# Interface edits in a minibinder against a Stage 0 sporulation protein A homolog

The starting design was a helical minibinder of 93 residues, modelled against a Stage 0 sporulation protein A homolog from Eubacteriales. All structures and effects on binding described here were computational predictions, and none was measured.

Target: MRLLVVEDEKKLCDMIAKSLHQAGYEVDTCNDGEEALDMIYAEMYDLIVLDLNLPGMDVMDILRELRKENEETKVLILSARSQIADKVDGLDAGTNDYMEKPFHLQELEARVRSLTRRKFVQKY

Starting design: GYAELLKILAEKYPGEDNLEVNAYFASLLKYAKRQGLSPDEAADIFLEKLADLLKDPKVVGGLVQFAYEYVEDEDDEEIQEFAFRIVLKVIQR

Binder helix 2 formed most of the interface. Its L19, A23 and A26 lay against a hydrophobic patch made by target L12, M15 and L105, while its Y24, S27, L28 and Y31 met the target's K101–H104 segment. From binder helix 4, F66, Y70 and D73 gathered around target K11. Each trial edited the best design so far, called the parent.

## 1. S27A

The bottom line on S27A was poorer predicted binding. Binder S27 had touched target L12, P102 and F103 and hydrogen-bonded to the F103 backbone. The alanine variant could not be placed reliably, perhaps because that bond needed the serine hydroxyl. The edit was dropped.

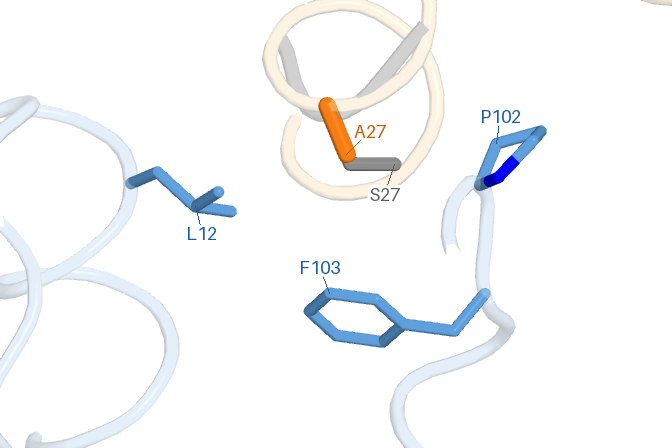
S27A overlaid on the parent's pose near target L12, P102 and F103, with the old side chain gray, the new one orange and target residues blue. These views use one predicted model apiece and draw its polar contacts as dashes; the description keeps to bonds found in a majority of the models.

## 2. L19M/A23G

Relative to the parent, L19M/A23G seemed to disfavor complex formation in the model. Binder L19 and A23 had both rested on target M15 and L105, with L19 also reaching K18 and S19. No dependable pose remained. Glycine removes a methyl group and loosens helices, and methionine is more flexible than leucine, so either could have contributed. Neither was kept.

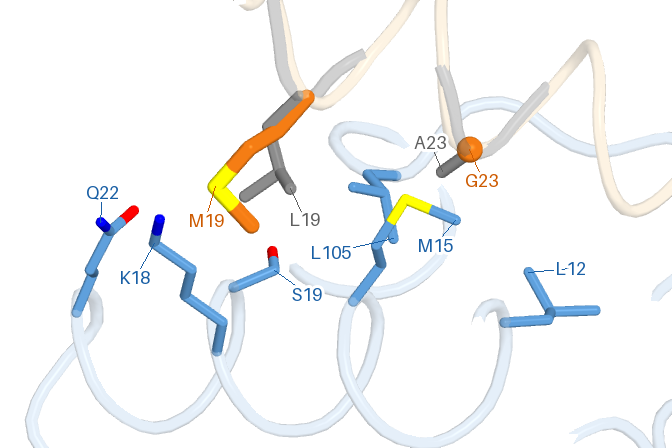
L19M/A23G overlaid on the parent's pose near target M15, K18, S19 and L105.

## 3. E20R/F66L

E20R/F66L was predicted to be unfavorable for binding. Binder E20 had hydrogen-bonded to the backbone of target L105 and Q106, and binder F66 had covered target K11 and M15. The variant's placement was uncertain. Arginine cannot accept hydrogen bonds as a carboxylate does, and leucine offers less surface than phenylalanine, but their effects were not separated. The parent stood.

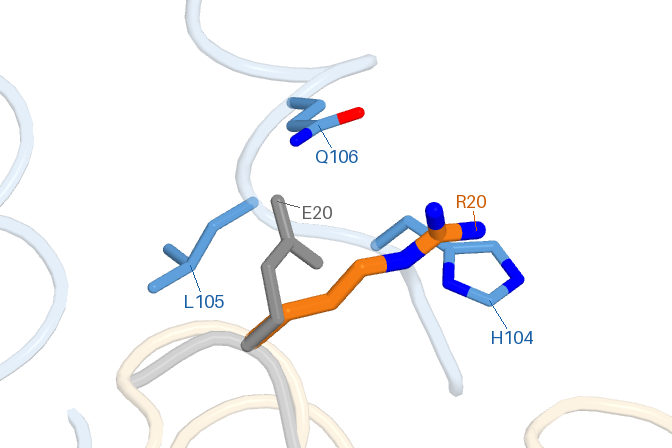
E20R overlaid on the parent's pose near target H104, L105 and Q106.

## 4. Y24Q

The Y24Q variant was expected to bind more weakly than the parent. Binder Y24 had spanned target P102, F103 and H104, and without it no clear binding mode emerged. A flexible amide probably made a poor substitute for a flat ring against these cyclic residues. Tyrosine was retained.

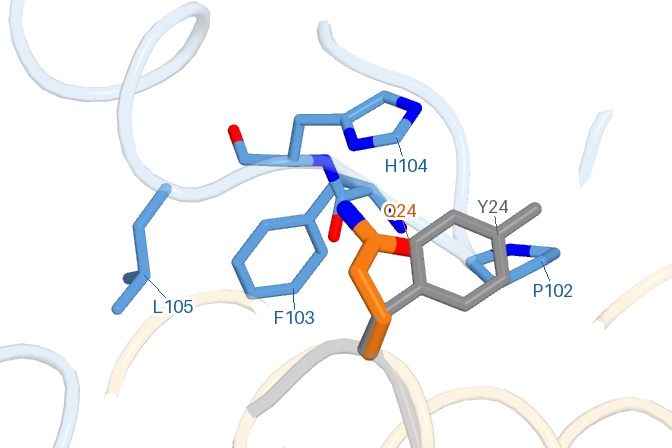
Y24Q overlaid on the parent's pose near target P102, F103 and H104.

## 5. E20W/A26K

For E20W/A26K, the computed verdict was poorer binding, and both edits were discarded. Tryptophan removed the binder carboxylate beside the backbone of target L105 and Q106. Lysine put a charge where binder A26 had touched the nonpolar target L12. Either might explain why the complex could no longer be modelled with confidence.

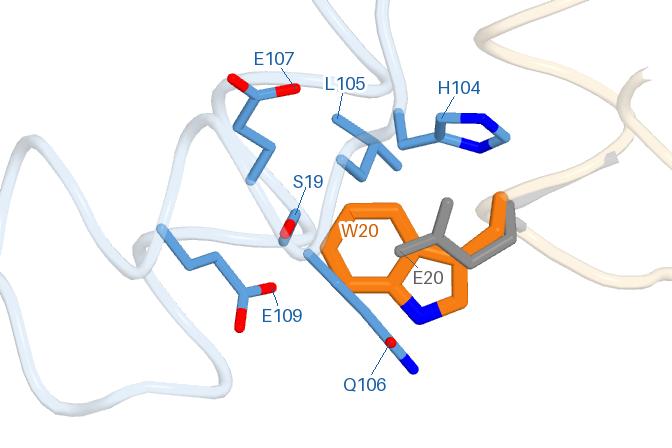
E20W overlaid on the parent's pose near target H104, L105 and Q106.

## 6. L28W

Compared with the parent, L28W was predicted to hinder complex formation. Binder L28 had leaned on target P102, whereas the tryptophan variant found no convincing position. The larger indole may have crowded either the proline or the binder's own core. Leucine stayed.

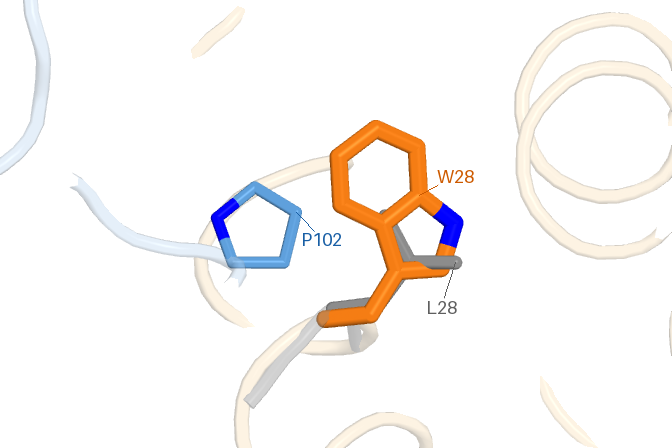
L28W overlaid on the parent's pose near target P102.

## 7. A26I/S38T

A26I/S38T was modelled as favorable for binding and became the parent. Binder A26 had touched only target L12, but I26 also reached E9, K11 and M15. Binder N22 gained contact with target M15, while binder S27 lost target L12 and binder D73 stopped packing against target K11.

Isoleucine plausibly filled space between the hydrophobic patch and the aliphatic stems of the charged residues. Binder position 38, in a loop, made no steady target contact before or after, although neither edit was tested alone.

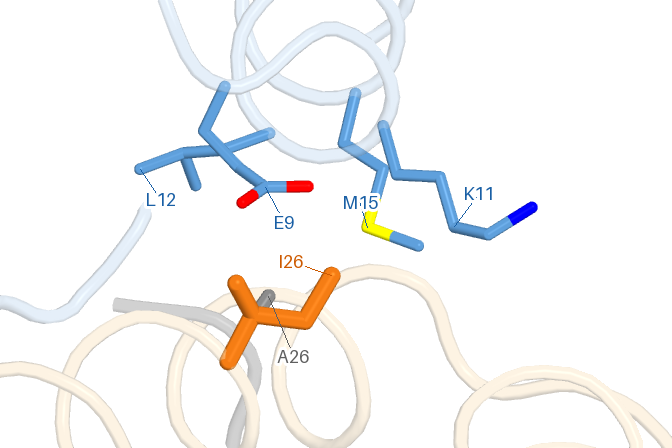
A26I with target E9, K11, L12 and M15.

## 8. L19Y/Y24Q

The L19Y/Y24Q variant was expected to bind far more weakly than the parent and was set aside. It enlarged the binder side chain over target M15 and L105 and again removed the ring facing target P102–H104, leaving no trustworthy pose. Y24Q alone had been detrimental in trial 4, so the tyrosine's share was unclear.

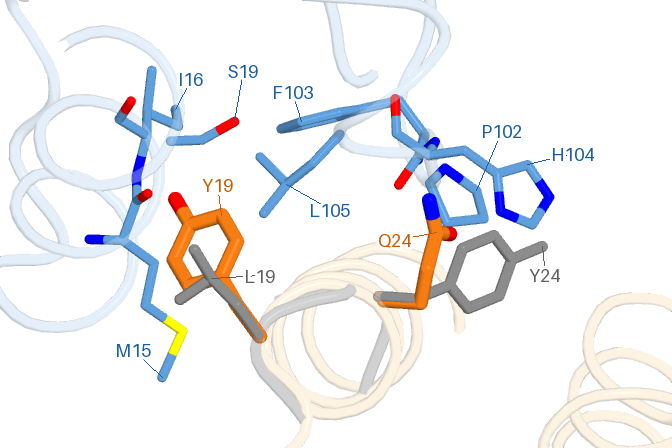
L19Y/Y24Q overlaid on the parent's pose near target M15, S19, P102, F103, H104 and L105.

## 9. A23E/I26R

The upshot of A23E/I26R was much poorer predicted binding. Binder A23 had sat against target M15 and L105, and binder I26 against target E9, K11, L12 and M15. The charged variant lacked a well-defined placement. Burying charges on this largely nonpolar surface would probably be costly, though neither edit was isolated. The pair was rejected.

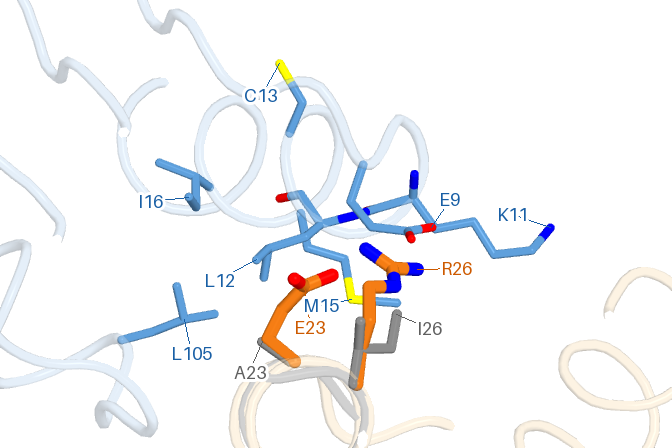
A23E/I26R overlaid on the parent's pose near target E9, K11, L12, M15 and L105.

## 10. N22V

Against the parent, N22V appeared to strongly disfavor the modelled complex. Binder N22 had touched target M15, and with valine the pose became unreliable. That contact did not explain so large a loss, since valine would ordinarily suit a methionine neighbor. Asparagine was kept.

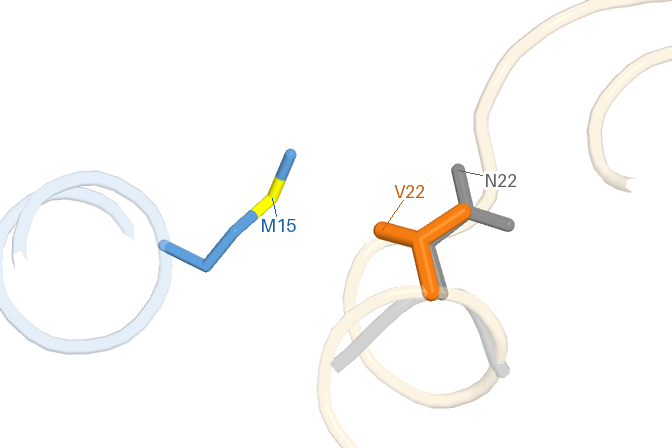
N22V with target M15.

## 11. K49Q

K49Q was predicted to be favorable for binding and was carried forward. K49, on binder helix 3, had only grazed target H104, whereas Q49 hydrogen-bonded to it. Binder E20 gave up its own hydrogen bond and packing with H104 and gained packing against target Q106. A neutral amide, able to donate or accept a hydrogen bond, may have matched the histidine better than lysine did.

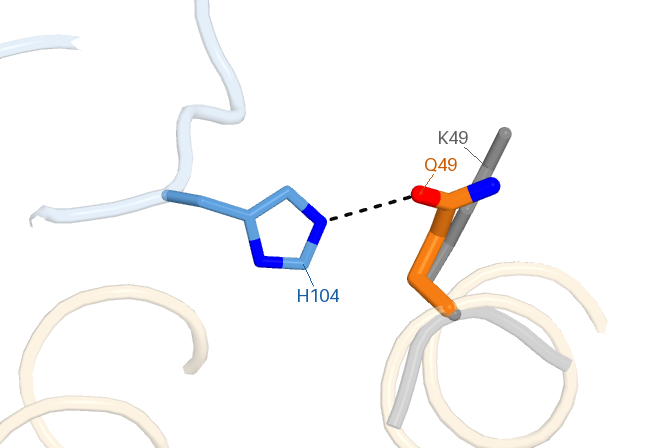
K49Q with target H104.

## 12. Y24T/Q35E

The Y24T/Q35E variant was expected to show much weaker binding than the parent. Threonine replaced the binder ring lying along target P102–H104, and glutamate replaced binder Q35, which had hydrogen-bonded to target S82 in this parent. The arrangement of the complex became doubtful. The loss was consistent with trial 4, but the added charge could also have mattered. Neither edit was adopted.

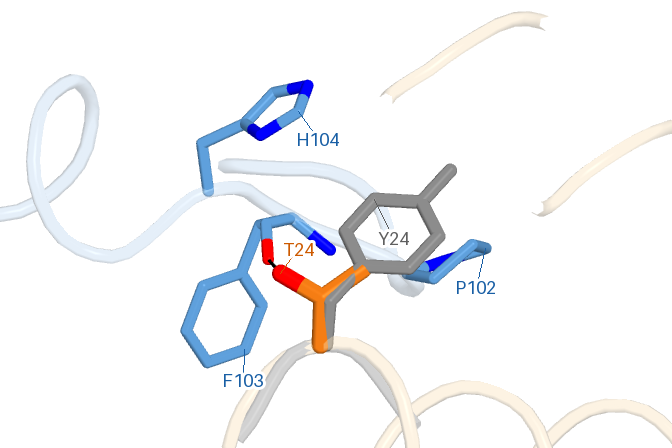
Y24T with target P102, F103 and H104.

## 13. Q49E

For Q49E, the prediction came down to poorer binding, so glutamine remained. Binder E49 still hydrogen-bonded to target H104, and the contacts therefore did not explain the decline. Because glutamine outperformed both lysine and glutamate, the position may prefer an uncharged polar group.

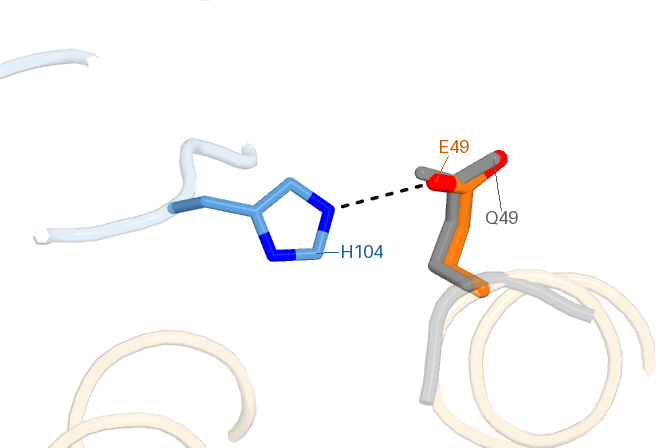
Q49E with target H104.

## 14. L5M/S27Q

Relative to the parent, L5M/S27Q was predicted to strongly favor complex formation, and it became the new parent. Binder Q27 kept the serine's contacts with target P102 and F103, including the backbone hydrogen bond, and regained L12. Binder R34 now met target A80, and binder L50 met target H104. Binder L19, I26 and L28 lost contact with target L105, L12 and P102, respectively.

Glutamine may have supplied the polar group that alanine lacked, with more packing surface than serine. Position 5, on binder helix 1, had no steady target contact in either form, but an indirect contribution from L5M could not be excluded.

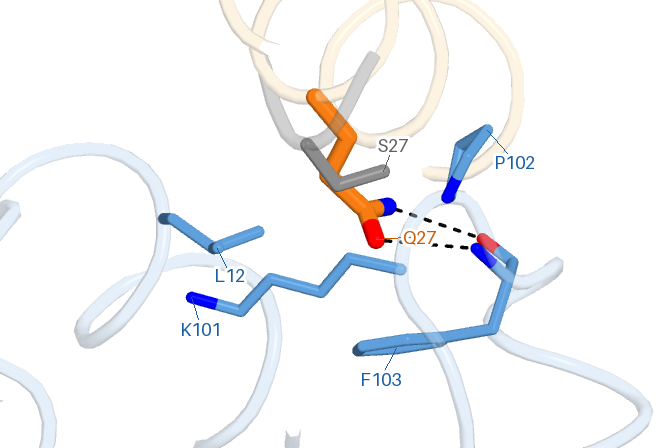
S27Q with target L12, K101, P102 and F103.

## 15. L19Y/A23V

L19Y/A23V was computed to be unfavorable for binding and was not retained. Binder Y19 touched target M15 and K18, as leucine had. Binder V23 added target L12 to the alanine's M15 and L105. Binder I26 also regained L12, but binder L50 lost target H104. The extra bulk may have shifted the binder, improving packing on one side at the other's expense.

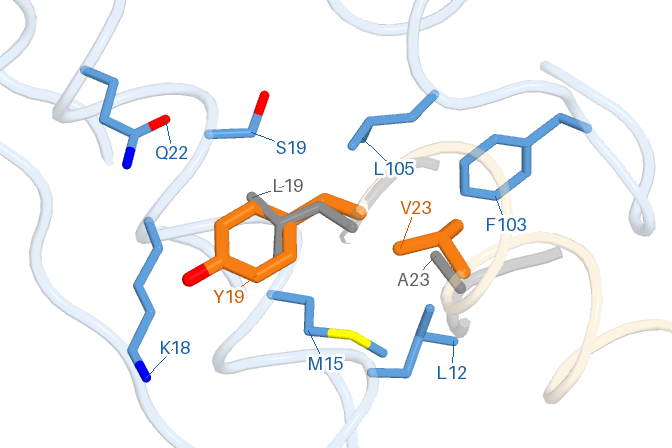
L19Y/A23V with target L12, M15, K18 and L105.

## 16. Y24F/Q27E

The Y24F/Q27E variant was expected to bind far more weakly than the parent and was discarded. Both binder residues had lain against target P102 and F103, and no credible pose survived their replacement. Glutamate lacks glutamine's hydrogen-bond donor and may have brought a charge close to the F103 backbone carbonyl. Phenylalanine kept the ring but lost the hydroxyl, so either edit could have been responsible.

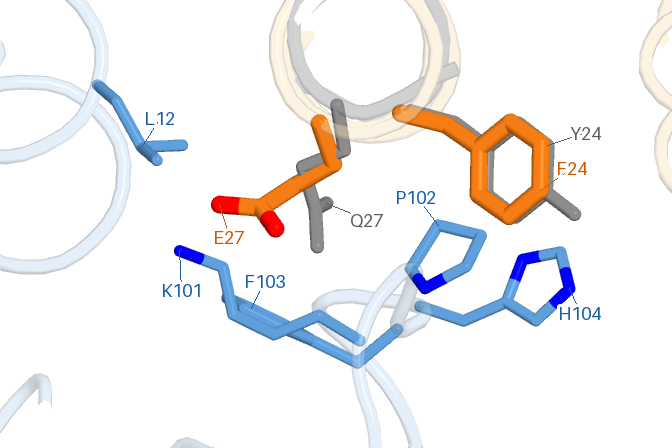
Y24F/Q27E with target L12, P102, F103 and H104.

## Final design and what the predictions favored

The best design came from trial 14 and carried L5M/A26I/S27Q/S38T/K49Q. Its interface was modelled with confidence, and its predicted binding was far better than that of the starting design.

Final design: GYAEMLKILAEKYPGEDNLEVNAYFIQLLKYAKRQGLTPDEAADIFLEQLADLLKDPKVVGGLVQFAYEYVEDEDDEEIQEFAFRIVLKVIQR

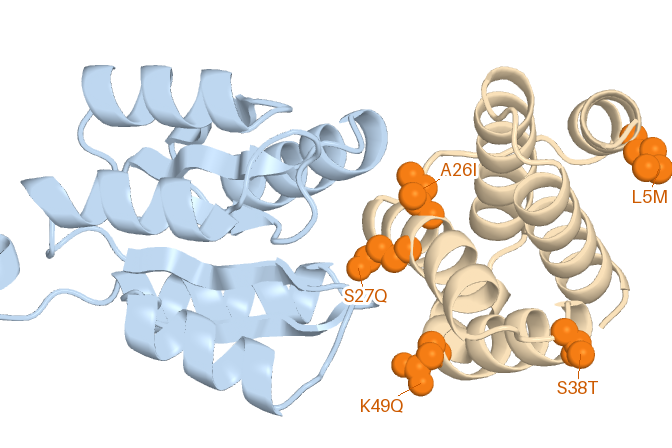
The final complex, with the target pale blue, the binder pale orange and side chains that differ from the start shown as orange spheres.

The predictions favored a binder whose helix 2 laid nonpolar side chains across target K11, L12, M15 and L105. The best combination had leucine at binder position 19, a small alanine at 23 and isoleucine at 26, flanked by N22 and supported by F66 and Y70 from helix 4. Along target P102–Q106, it had tyrosine at 24 for packing, glutamine at 27 and glutamate at 20 for backbone hydrogen bonds, and neutral glutamine at 49 for target H104. Binder K30 added a salt bridge with target E9.

Single edits argued against alanine at binder position 27, glutamine at 24, valine at 22, tryptophan at 28 and either charged residue tried at 49. Paired edits argued, less decisively, against charge at 23, 26 or 27, replacement of E20, and extra bulk at 19 and 23.